# Antibody swaps against a DUF1937 domain-containing protein

The target, a DUF1937 domain-containing protein from metagenomes: MLYWITYYTKKGLKMKIKFRDGLWYFAHPYTCKDEDGNYILGGEEANFRLCCYRAAQLIERGFVIYAPIAHTHPIHLSYPQFVGQSVHDMWYELDNAFIQSAGFTGIILAPLWETSKGCIAEKEMFEGLGREIRHFDYVLNLAQEKWND

The starting Fv, with heavy and light chains each numbered sequentially: VH: EVQLQESGPSLVKPSQTLSLTCSVTGDSITRKLWSWIRKFPGNKLEYMGYINILGGTNYHPSLKSRISITRDTSKNQHYLQLSSVTTEDTATYYCANGPSYYWGEGTLVTVSA VL: DIVLTQSPATLSVTPGDSVSLSCRASQSIDTNLHWYQQKSHESPRLLIKYASTLESGIPSRFSGSGSGTDFTLSINSVETEDFGMYFCQQSYKTLYTFGGGTKLEIK

Backbone model:
Amino acid sequence: MLYWITYYTKKGLKMKIKFRDGLWYFAHPYTCKDEDGNYILGGEEANFRLCCYRAAQLIERGFVIYAPIAHTHPIHLSYPQFVGQSVHDMWYELDNAFIQSAGFTGIILAPLWETSKGCIAEKEMFEGLGREIRHFDYVLNLAQEKWND
Amino acid sequence: EVQLQESGPSLVKPSQTLSLTCSVTGDSITRKLWSWIRKFPGNKLEYMGYINILGGTNYHPSLKSRISITRDTSKNQHYLQLSSVTTEDTATYYCANGPSYYWGEGTLVTVSA
Amino acid sequence: DIVLTQSPATLSVTPGDSVSLSCRASQSIDTNLHWYQQKSHESPRLLIKYASTLESGIPSRFSGSGSGTDFTLSINSVETEDFGMYFCQQSYKTLYTFGGGTKLEIK
Repeated sequence: MLYWITYYTKKGLKMKIKFRDGLWYFAHPYTCKDEDGNYILGGEEANFRLCCYRAAQLIERGFVIYAPIAHTHPIHLSYPQFVGQSVHDMWYELDNAFIQSAGFTGIILAPLWETSKGCIAEKEMFEGLGREIRHFDYVLNLAQEKWND
Repeated sequence: EVQLQESGPSLVKPSQTLSLTCSVTGDSITRKLWSWIRKFPGNKLEYMGYINILGGTNYHPSLKSRISITRDTSKNQHYLQLSSVTTEDTATYYCANGPSYYWGEGTLVTVSA
Repeated sequence: DIVLTQSPATLSVTPGDSVSLSCRASQSIDTNLHWYQQKSHESPRLLIKYASTLESGIPSRFSGSGSGTDFTLSINSVETEDFGMYFCQQSYKTLYTFGGGTKLEIK
């Protein structure tokens, strides 16, 4: 199903977004590790912000996006009882429930997904469901569908 | 190491149902997508369909009225049934995992009177 | 509906030659293209995943490139064991489809 929405920039330029068919799961790396495999302090927050920025780029190109990191990171930080390994297992189960239940057309893989165990696992789940696998860089290079006024 | 082995009859008469079994070792069939693919004389490959990790199936449109892919998780096997076969269904049949990353040995099925 | 067109249909070479096999998709499939080799009396064997990722255990003389609609499998210095059929396959959209194949044969 394709439909348009309209918004205006601060300078009054009329902009349209024409949403594409399908619901897309945006898999993005979260933890950051150096060449030796050590966690980089602040890397999760940096990846969260980068994920949100990239998700906005996809939305601007008409993709209907669910980004699990954009959903779960703020919830995790806002609730002090979320500590320990059982919480990580909870987030994996929550994401799996979305993947299996929400009727995603497919997954869009962020840059450097190959270095992320989480992204690899999510890709494998979408393959196991027989869903579409797309890559962020190629999605962003598609010509935007022109919107006539 | 994942291994796939097809089994079933090598000769089937027209109008009968072709039934094949894929036996999987080295992985649980509930963790992967499992596919049936056939190779016709002349080296043309056709992706017949799959059964996914939730048991959902998807079939080639030209086969939808005749094909059934099922599984038995307790035996770690999945099955192909193709009804109302004709000589045009003569092919080597393969099972595979993923989109088709790893293939079984294949089994030649001949449909003739 | 995604049609994969492989060319040439047959490629005759002498061992030691370097060759390229083409696969063209009827629409963009990002990098969702895989290459398989099938020798006589054997099952297809995965060579390349996602256009350019070499499968474990495959000799480094094989490489893949391309994106969108145009894809290439390259074999640097063909060996006698490389003769056989080569297929491309897309996993961009169900149901997945195969190219018609390229036969690599000795000159």

All structures and binding outcomes here are computed, not measured.

## Heavy L33T with light Y92L

This mutant is a poorer predicted binder than the starting design, our first incumbent. Heavy L33 in CDR-H1 rests against target E127 and G128, while light Y92 in CDR-L3 lies along target R134 and hydrogen-bonds to it. Threonine shortens one nonpolar contact, and leucine removes both ring and hydroxyl from the other. The mutant has no reliable pose, and either swap could be responsible.

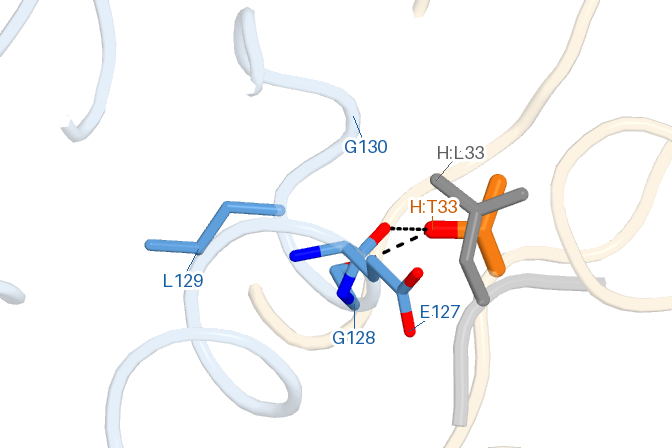
Heavy L33T near target E127 and G128, with the old side chain gray, the new one orange and target residues blue. These views use one predicted model apiece and draw its polar contacts as dashes; only those that persist from model to model count as bonds in the text.

## Light Y96D

The swap is expected to reduce affinity sharply. Light Y96 in CDR-L3 only grazes target G130 and R131, so its contacts hardly explain why the mutant cannot be placed with confidence. This part of the loop usually lies between the heavy and light domains, and a charge replacing the ring may unsettle it.

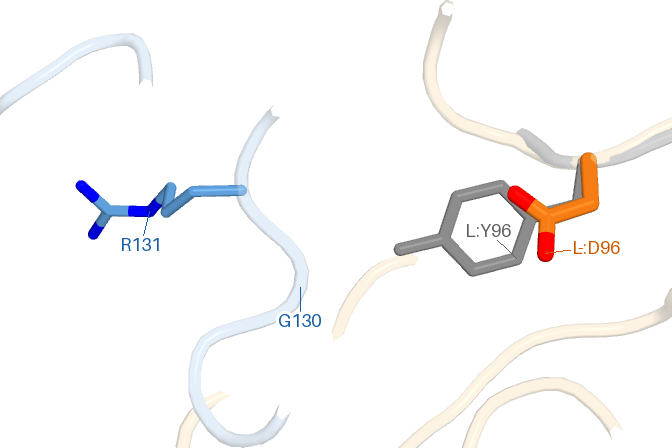
Light Y96D, overlaid on the incumbent's pose, beside target G130 and R131.

## Heavy I53L

Predicted binding is essentially unchanged, and the incumbent stays. At this CDR-H2 position, both side chains sit against target G128 and L129, and the backbone keeps its hydrogen bond to the G128 backbone. Elsewhere, light Y50 gains a hydrogen bond to target K123, and heavy Y101 stops nestling against target E127. The site seems to accept either branching pattern.

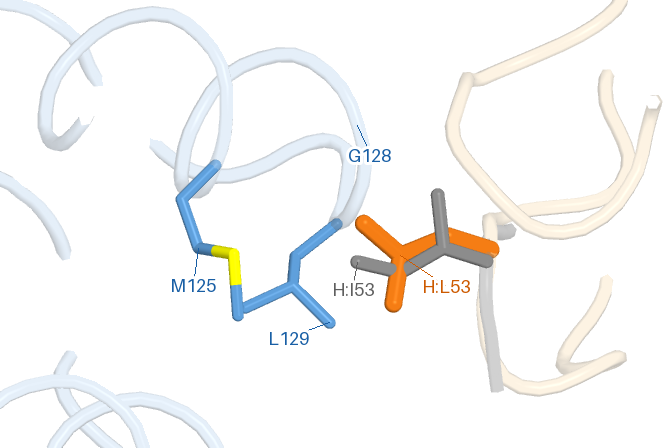
Heavy I53L beside target M125, G128 and L129.

## Heavy Y50F with light Y50F

The pair underperforms in silico. Heavy Y50 in CDR-H2 hydrogen-bonds to the target G130 backbone. Light Y50 in CDR-L2 hydrogen-bonds to target E127 and leans on K123, I133 and H135. Phenylalanine keeps the rings but can make neither bond, and the pose becomes uncertain. At least one hydroxyl probably matters, though we cannot tell which.

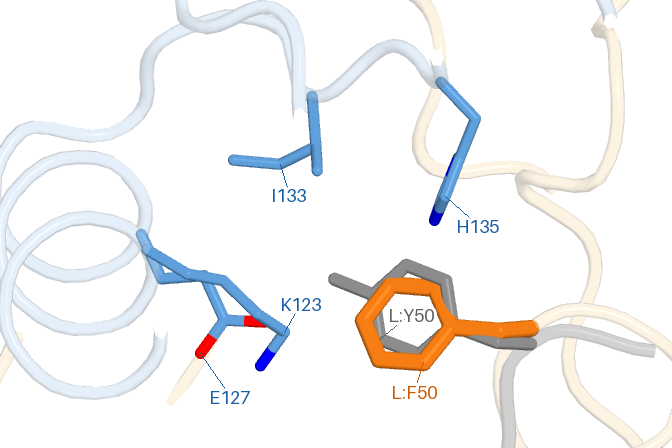
Light Y50F, overlaid on the incumbent's pose, among target K123, E127, I133 and H135.

## Heavy G56E with light Y92F

This mutant is predicted to bind more tightly and becomes the incumbent. Heavy G56 in CDR-H2 has no stable contact, whereas glutamate reaches target R131 and forms a salt bridge. Light F92 gives up the hydrogen bond to target R134 but still lies against it, and light Y50 loses contact with target H135. The new charge pair is a plausible source of the gain, although neither swap is tested alone.

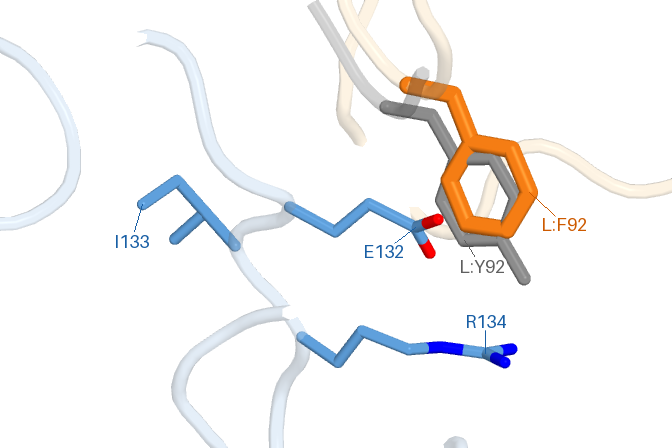
Light Y92F beside target E132, I133 and R134.

## Heavy N52H

Here the result is a far poorer predicted binder. Heavy N52 in CDR-H2 tucks against target L129, at the end of a helix, and hydrogen-bonds to its backbone. With histidine, no dependable pose emerges. Histidine can also form hydrogen bonds, so the likely difficulty is the size and geometry of its ring where a compact amide fits.

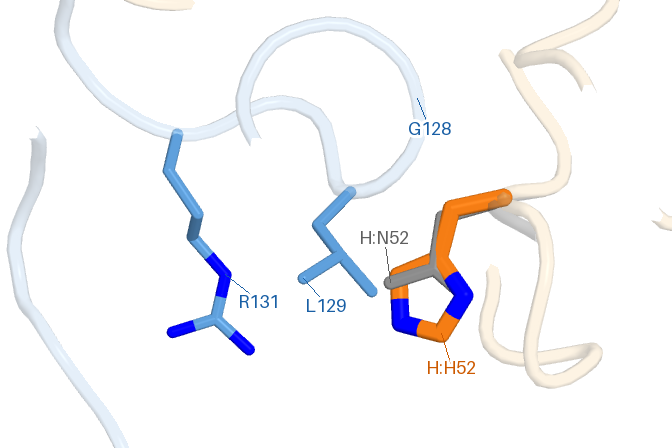
Heavy N52H near target G128, L129 and R131.

## Heavy I53V with light T31S

Together these swaps are expected to reduce affinity. Heavy V53 keeps the backbone bond to target G128 and the contacts with G128 and L129. Light S31 in CDR-L1 only brushes target H135, as threonine does in the incumbent. The contacts therefore do not explain the drop. Each swap removes a methyl group, so a slightly looser fit is possible.

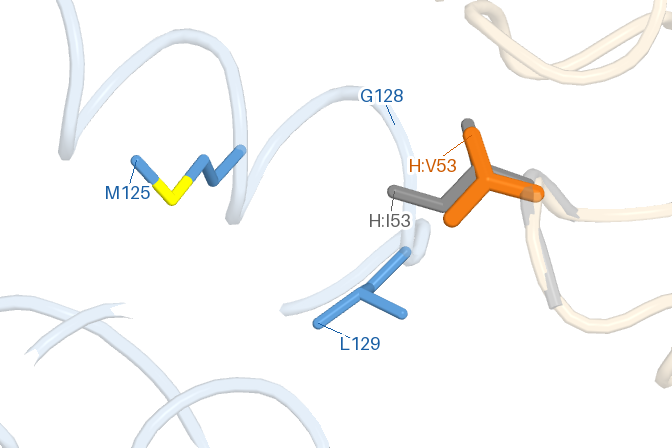
Heavy I53V beside target M125, G128 and L129.

## Heavy L54I with light D30P

The mutant is predicted to bind much more weakly. Heavy L54 in CDR-H2 touches target Q100 and L129, and light D30 in CDR-L1 forms a salt bridge with target R134 while resting on Y138. No trustworthy pose remains. Proline removes the charge and constrains the loop, which looks more disruptive than rearranging leucine's branch, but the effects are not separated.

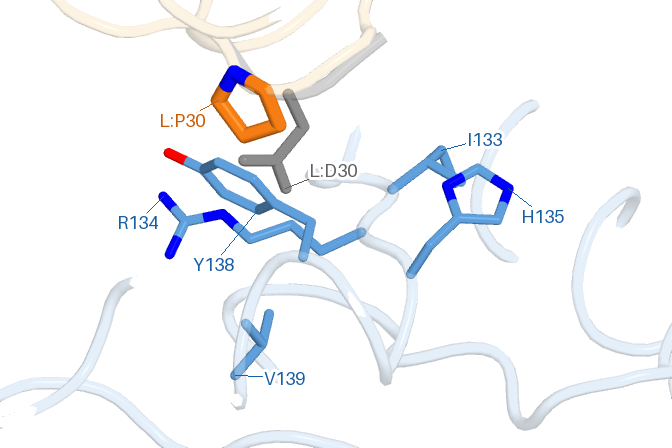
Light D30P near target R134, H135 and Y138.

## Heavy N52W with light N32V

This combination underperforms badly in silico. Both asparagines hydrogen-bond to target backbone, heavy N52 at L129 and light N32, in CDR-L1, at the strand residue I133. Tryptophan is bulkier still than the histidine already tried, and valine's side chain cannot hydrogen-bond. The model finds no convincing placement, consistent with a need for small polar groups at one or both sites.

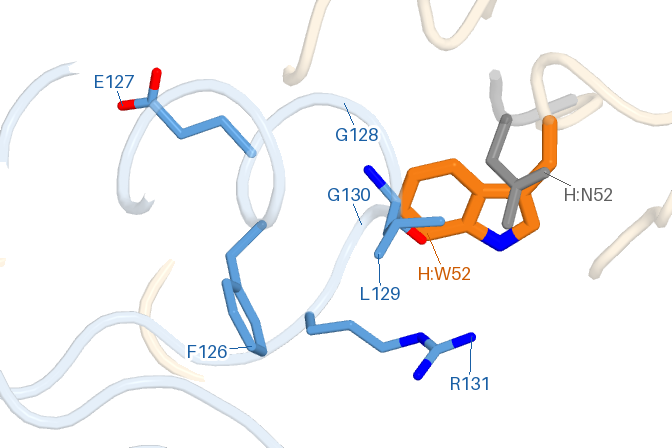
Heavy N52W, overlaid on the incumbent's pose, near target G128, L129, G130 and R131.

## Heavy E56R with light D30N

A large loss of affinity is expected. The incumbent pairs heavy E56 with target R131 and light D30 with target R134. The mutant puts a positive charge opposite the first arginine and a neutral amide opposite the second, and its pose is unresolved. Lost charge complementarity is the natural reading, though the share of each swap is unknown.

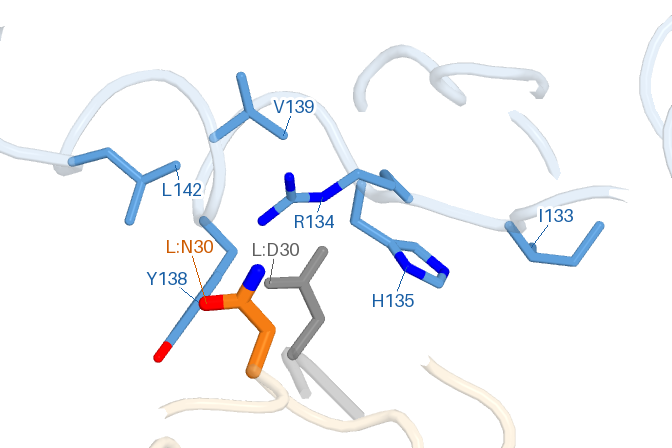
Light D30N, overlaid on the incumbent's pose, near target R134, H135 and Y138.

## Light D30A

On its own, this swap gives a much poorer predicted binder, with no well-defined pose. Alanine cannot form the salt bridge to target R134 and offers less surface to Y138. This isolates light D30 as an important residue, and suggests that losing it also contributes to the results with proline and asparagine.

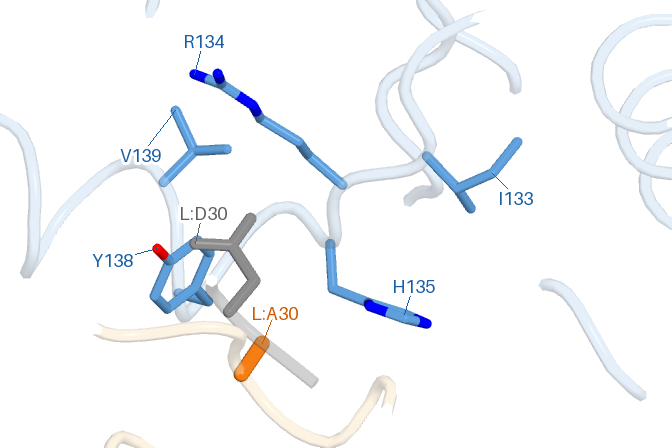
Light D30A near target R134, H135 and Y138.

## Light D30N/Y50H

The double mutant is predicted to bind far more weakly and cannot be positioned reliably. Asparagine keeps roughly the shape of light D30 without the charge that pairs with target R134. Histidine is shorter than light Y50 and may fail to reproduce its hydrogen bond to target E127 or its contact with K123. Both D30N mutants carry a second swap, so they only suggest that an amide is inadequate.

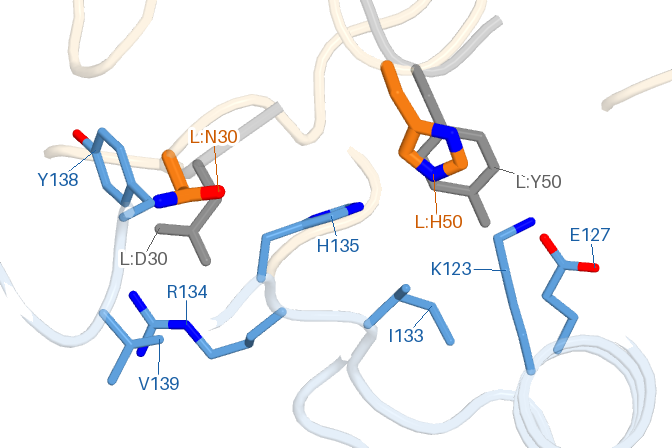
Light D30N/Y50H, overlaid on the incumbent's pose, near target K123, E127, R134 and Y138.

## Light T94G

This swap outperforms the incumbent in silico and is carried forward. Light T94 in CDR-L3 just skims target G130, and glycine makes no lasting contact. The change shows up at light D30, which trades its salt bridge with target R134 for a hydrogen bond to H135. Glycine may let the loop relax and the light chain settle differently. It also appears that D30 need not pair with R134 specifically.

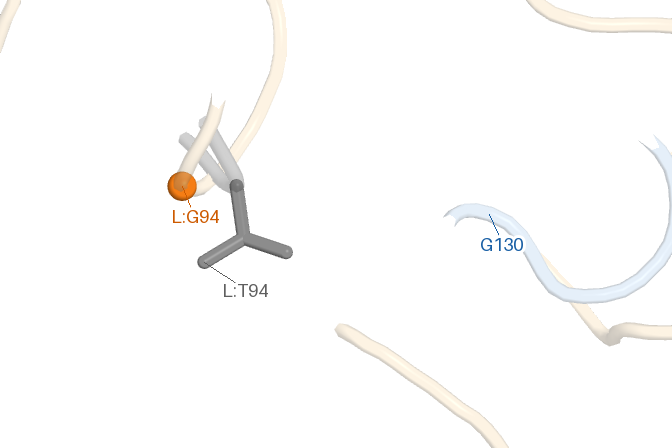
Light T94G beside target G130.

## Heavy I53E with light S28F

The pair is expected to reduce affinity greatly, and its placement is uncertain. Glutamate brings a charge to where heavy I53 covers target G128 and L129, a spot where leucine is tolerated. Light S28 in CDR-L1 touches and hydrogen-bonds to target Y138, and phenylalanine replaces its hydroxyl with a bulky ring. Either mismatch could account for the result.

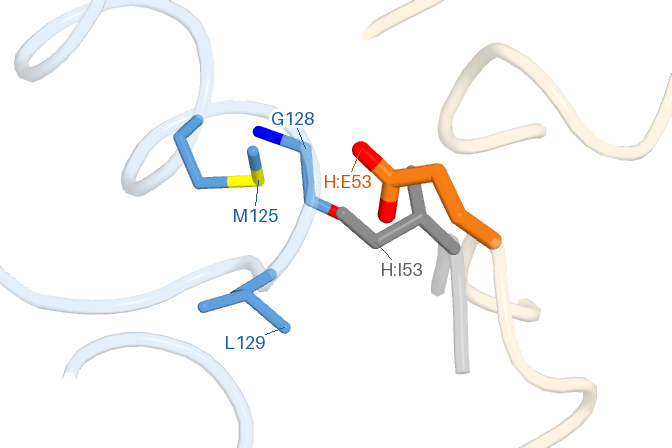
Heavy I53E, overlaid on the incumbent's pose, beside target M125, G128 and L129.

## Heavy L54Y with light N32D

This is a far poorer predicted binder. Heavy Y54 still touches target Q100 and L129. Light D32 exchanges the hydrogen bond to the target I133 backbone for a salt bridge with R134. The light F92 backbone also gains a hydrogen bond to R134, while heavy Y101 loses its bond to target E127.

A new salt bridge does not guarantee a better design. Aspartate cannot donate a hydrogen bond to a backbone carbonyl as asparagine can, which may be the cost, although the larger tyrosine could also be at fault.

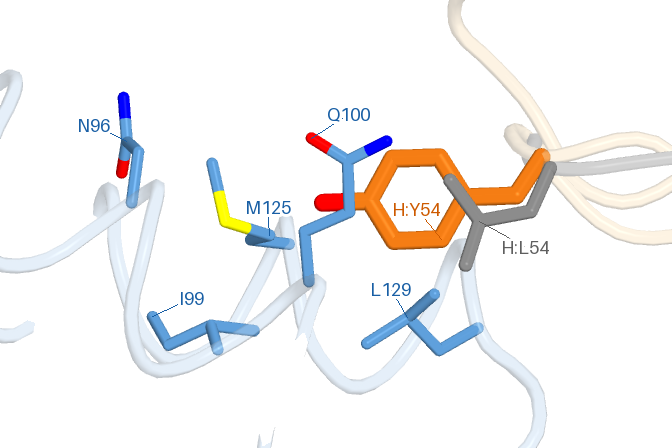
Heavy L54Y near target Q100, M125 and L129.

## Light D30F/Y50R

Much weaker binding is predicted, with no credible pose. Light D30 now hydrogen-bonds to the backbone and side chain of target H135 and touches Y138, and phenylalanine cannot supply those bonds. Light Y50 rests on target K123 and E127 and bonds to the latter. Arginine could in principle pair with E127, but would also bring positive charge near K123. Losing D30 may be explanation enough.

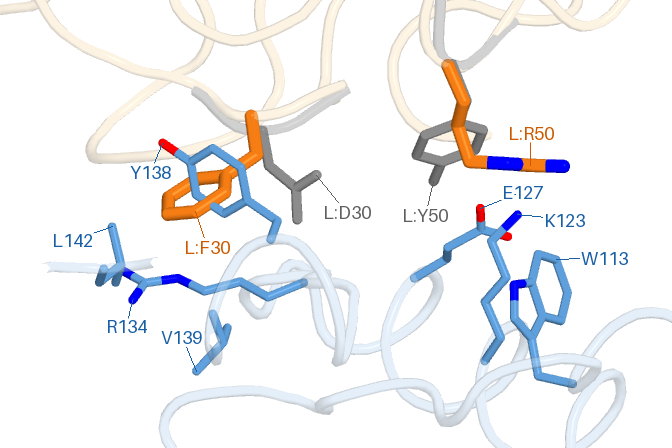
Light D30F/Y50R, overlaid on the incumbent's pose, near target K123, E127, R134 and Y138.

## Heavy G98N/Y101K

These CDR-H3 swaps are expected to enhance affinity, and the mutant becomes the incumbent. Heavy position 98 has no persistent target contact before or after. Heavy K101 loses tyrosine's hydrogen bond to target E127 without a steady replacement, and heavy Y50 no longer presses against target G130. The contacts do not explain the gain. Longer-range attraction between lysine and E127, or a changed loop shape, are only possibilities.

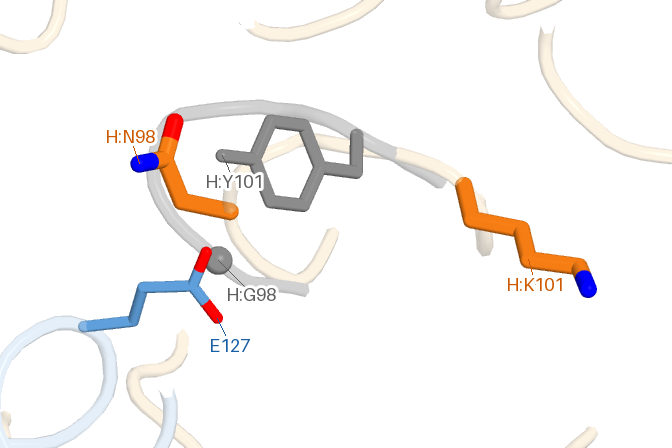
Heavy G98N/Y101K near target E127.

## What this target wants

The best design carries heavy G56E/G98N/Y101K and light Y92F/T94G. It is a far better predicted binder than the start, with a moderately confident modelled interface.

Its sequence: VH: EVQLQESGPSLVKPSQTLSLTCSVTGDSITRKLWSWIRKFPGNKLEYMGYINILGETNYHPSLKSRISITRDTSKNQHYLQLSSVTTEDTATYYCANNPSKYWGEGTLVTVSA VL: DIVLTQSPATLSVTPGDSVSLSCRASQSIDTNLHWYQQKSHESPRLLIKYASTLESGIPSRFSGSGSGTDFTLSINSVETEDFGMYFCQQSFKGLYTFGGGTKLEIK

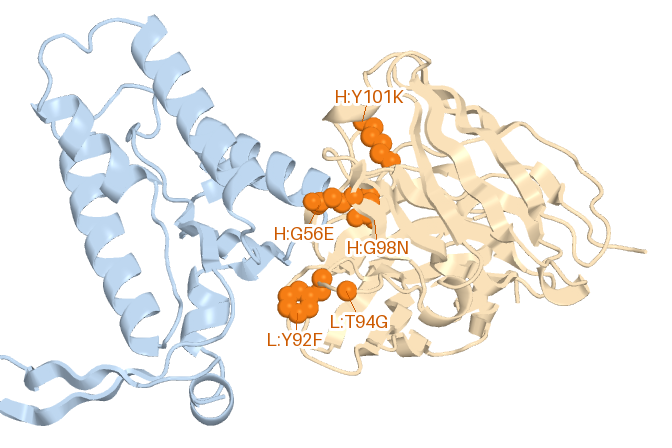
The final complex, with the target pale blue, the binder pale orange and side chains that differ from the start as orange spheres.

Around target G128 to R131, the predictions favor a heavy chain that bonds to exposed backbone, through Y50, a compact N52 and the main chain of residue 53. They favor isoleucine or leucine at heavy 53 and an acid at heavy 56, facing R131. The leucines at heavy 33 and 54 stay, though they are only changed alongside other swaps.

In the light chain, the predictions favor aspartate at 30, near target R134 and H135, and glycine at 94. The best design also keeps N32 on the target I133 backbone, Y50 at E127, S28 at Y138 and an aromatic ring at 92 against R134, although that evidence comes from paired swaps.

The clearest things to avoid, going by the predictions, are a ring at heavy 52, removing the acid at light 30, and aspartate in place of light Y96. That last case, like the gain from light T94G, shows that a residue can matter even when it hardly touches the target.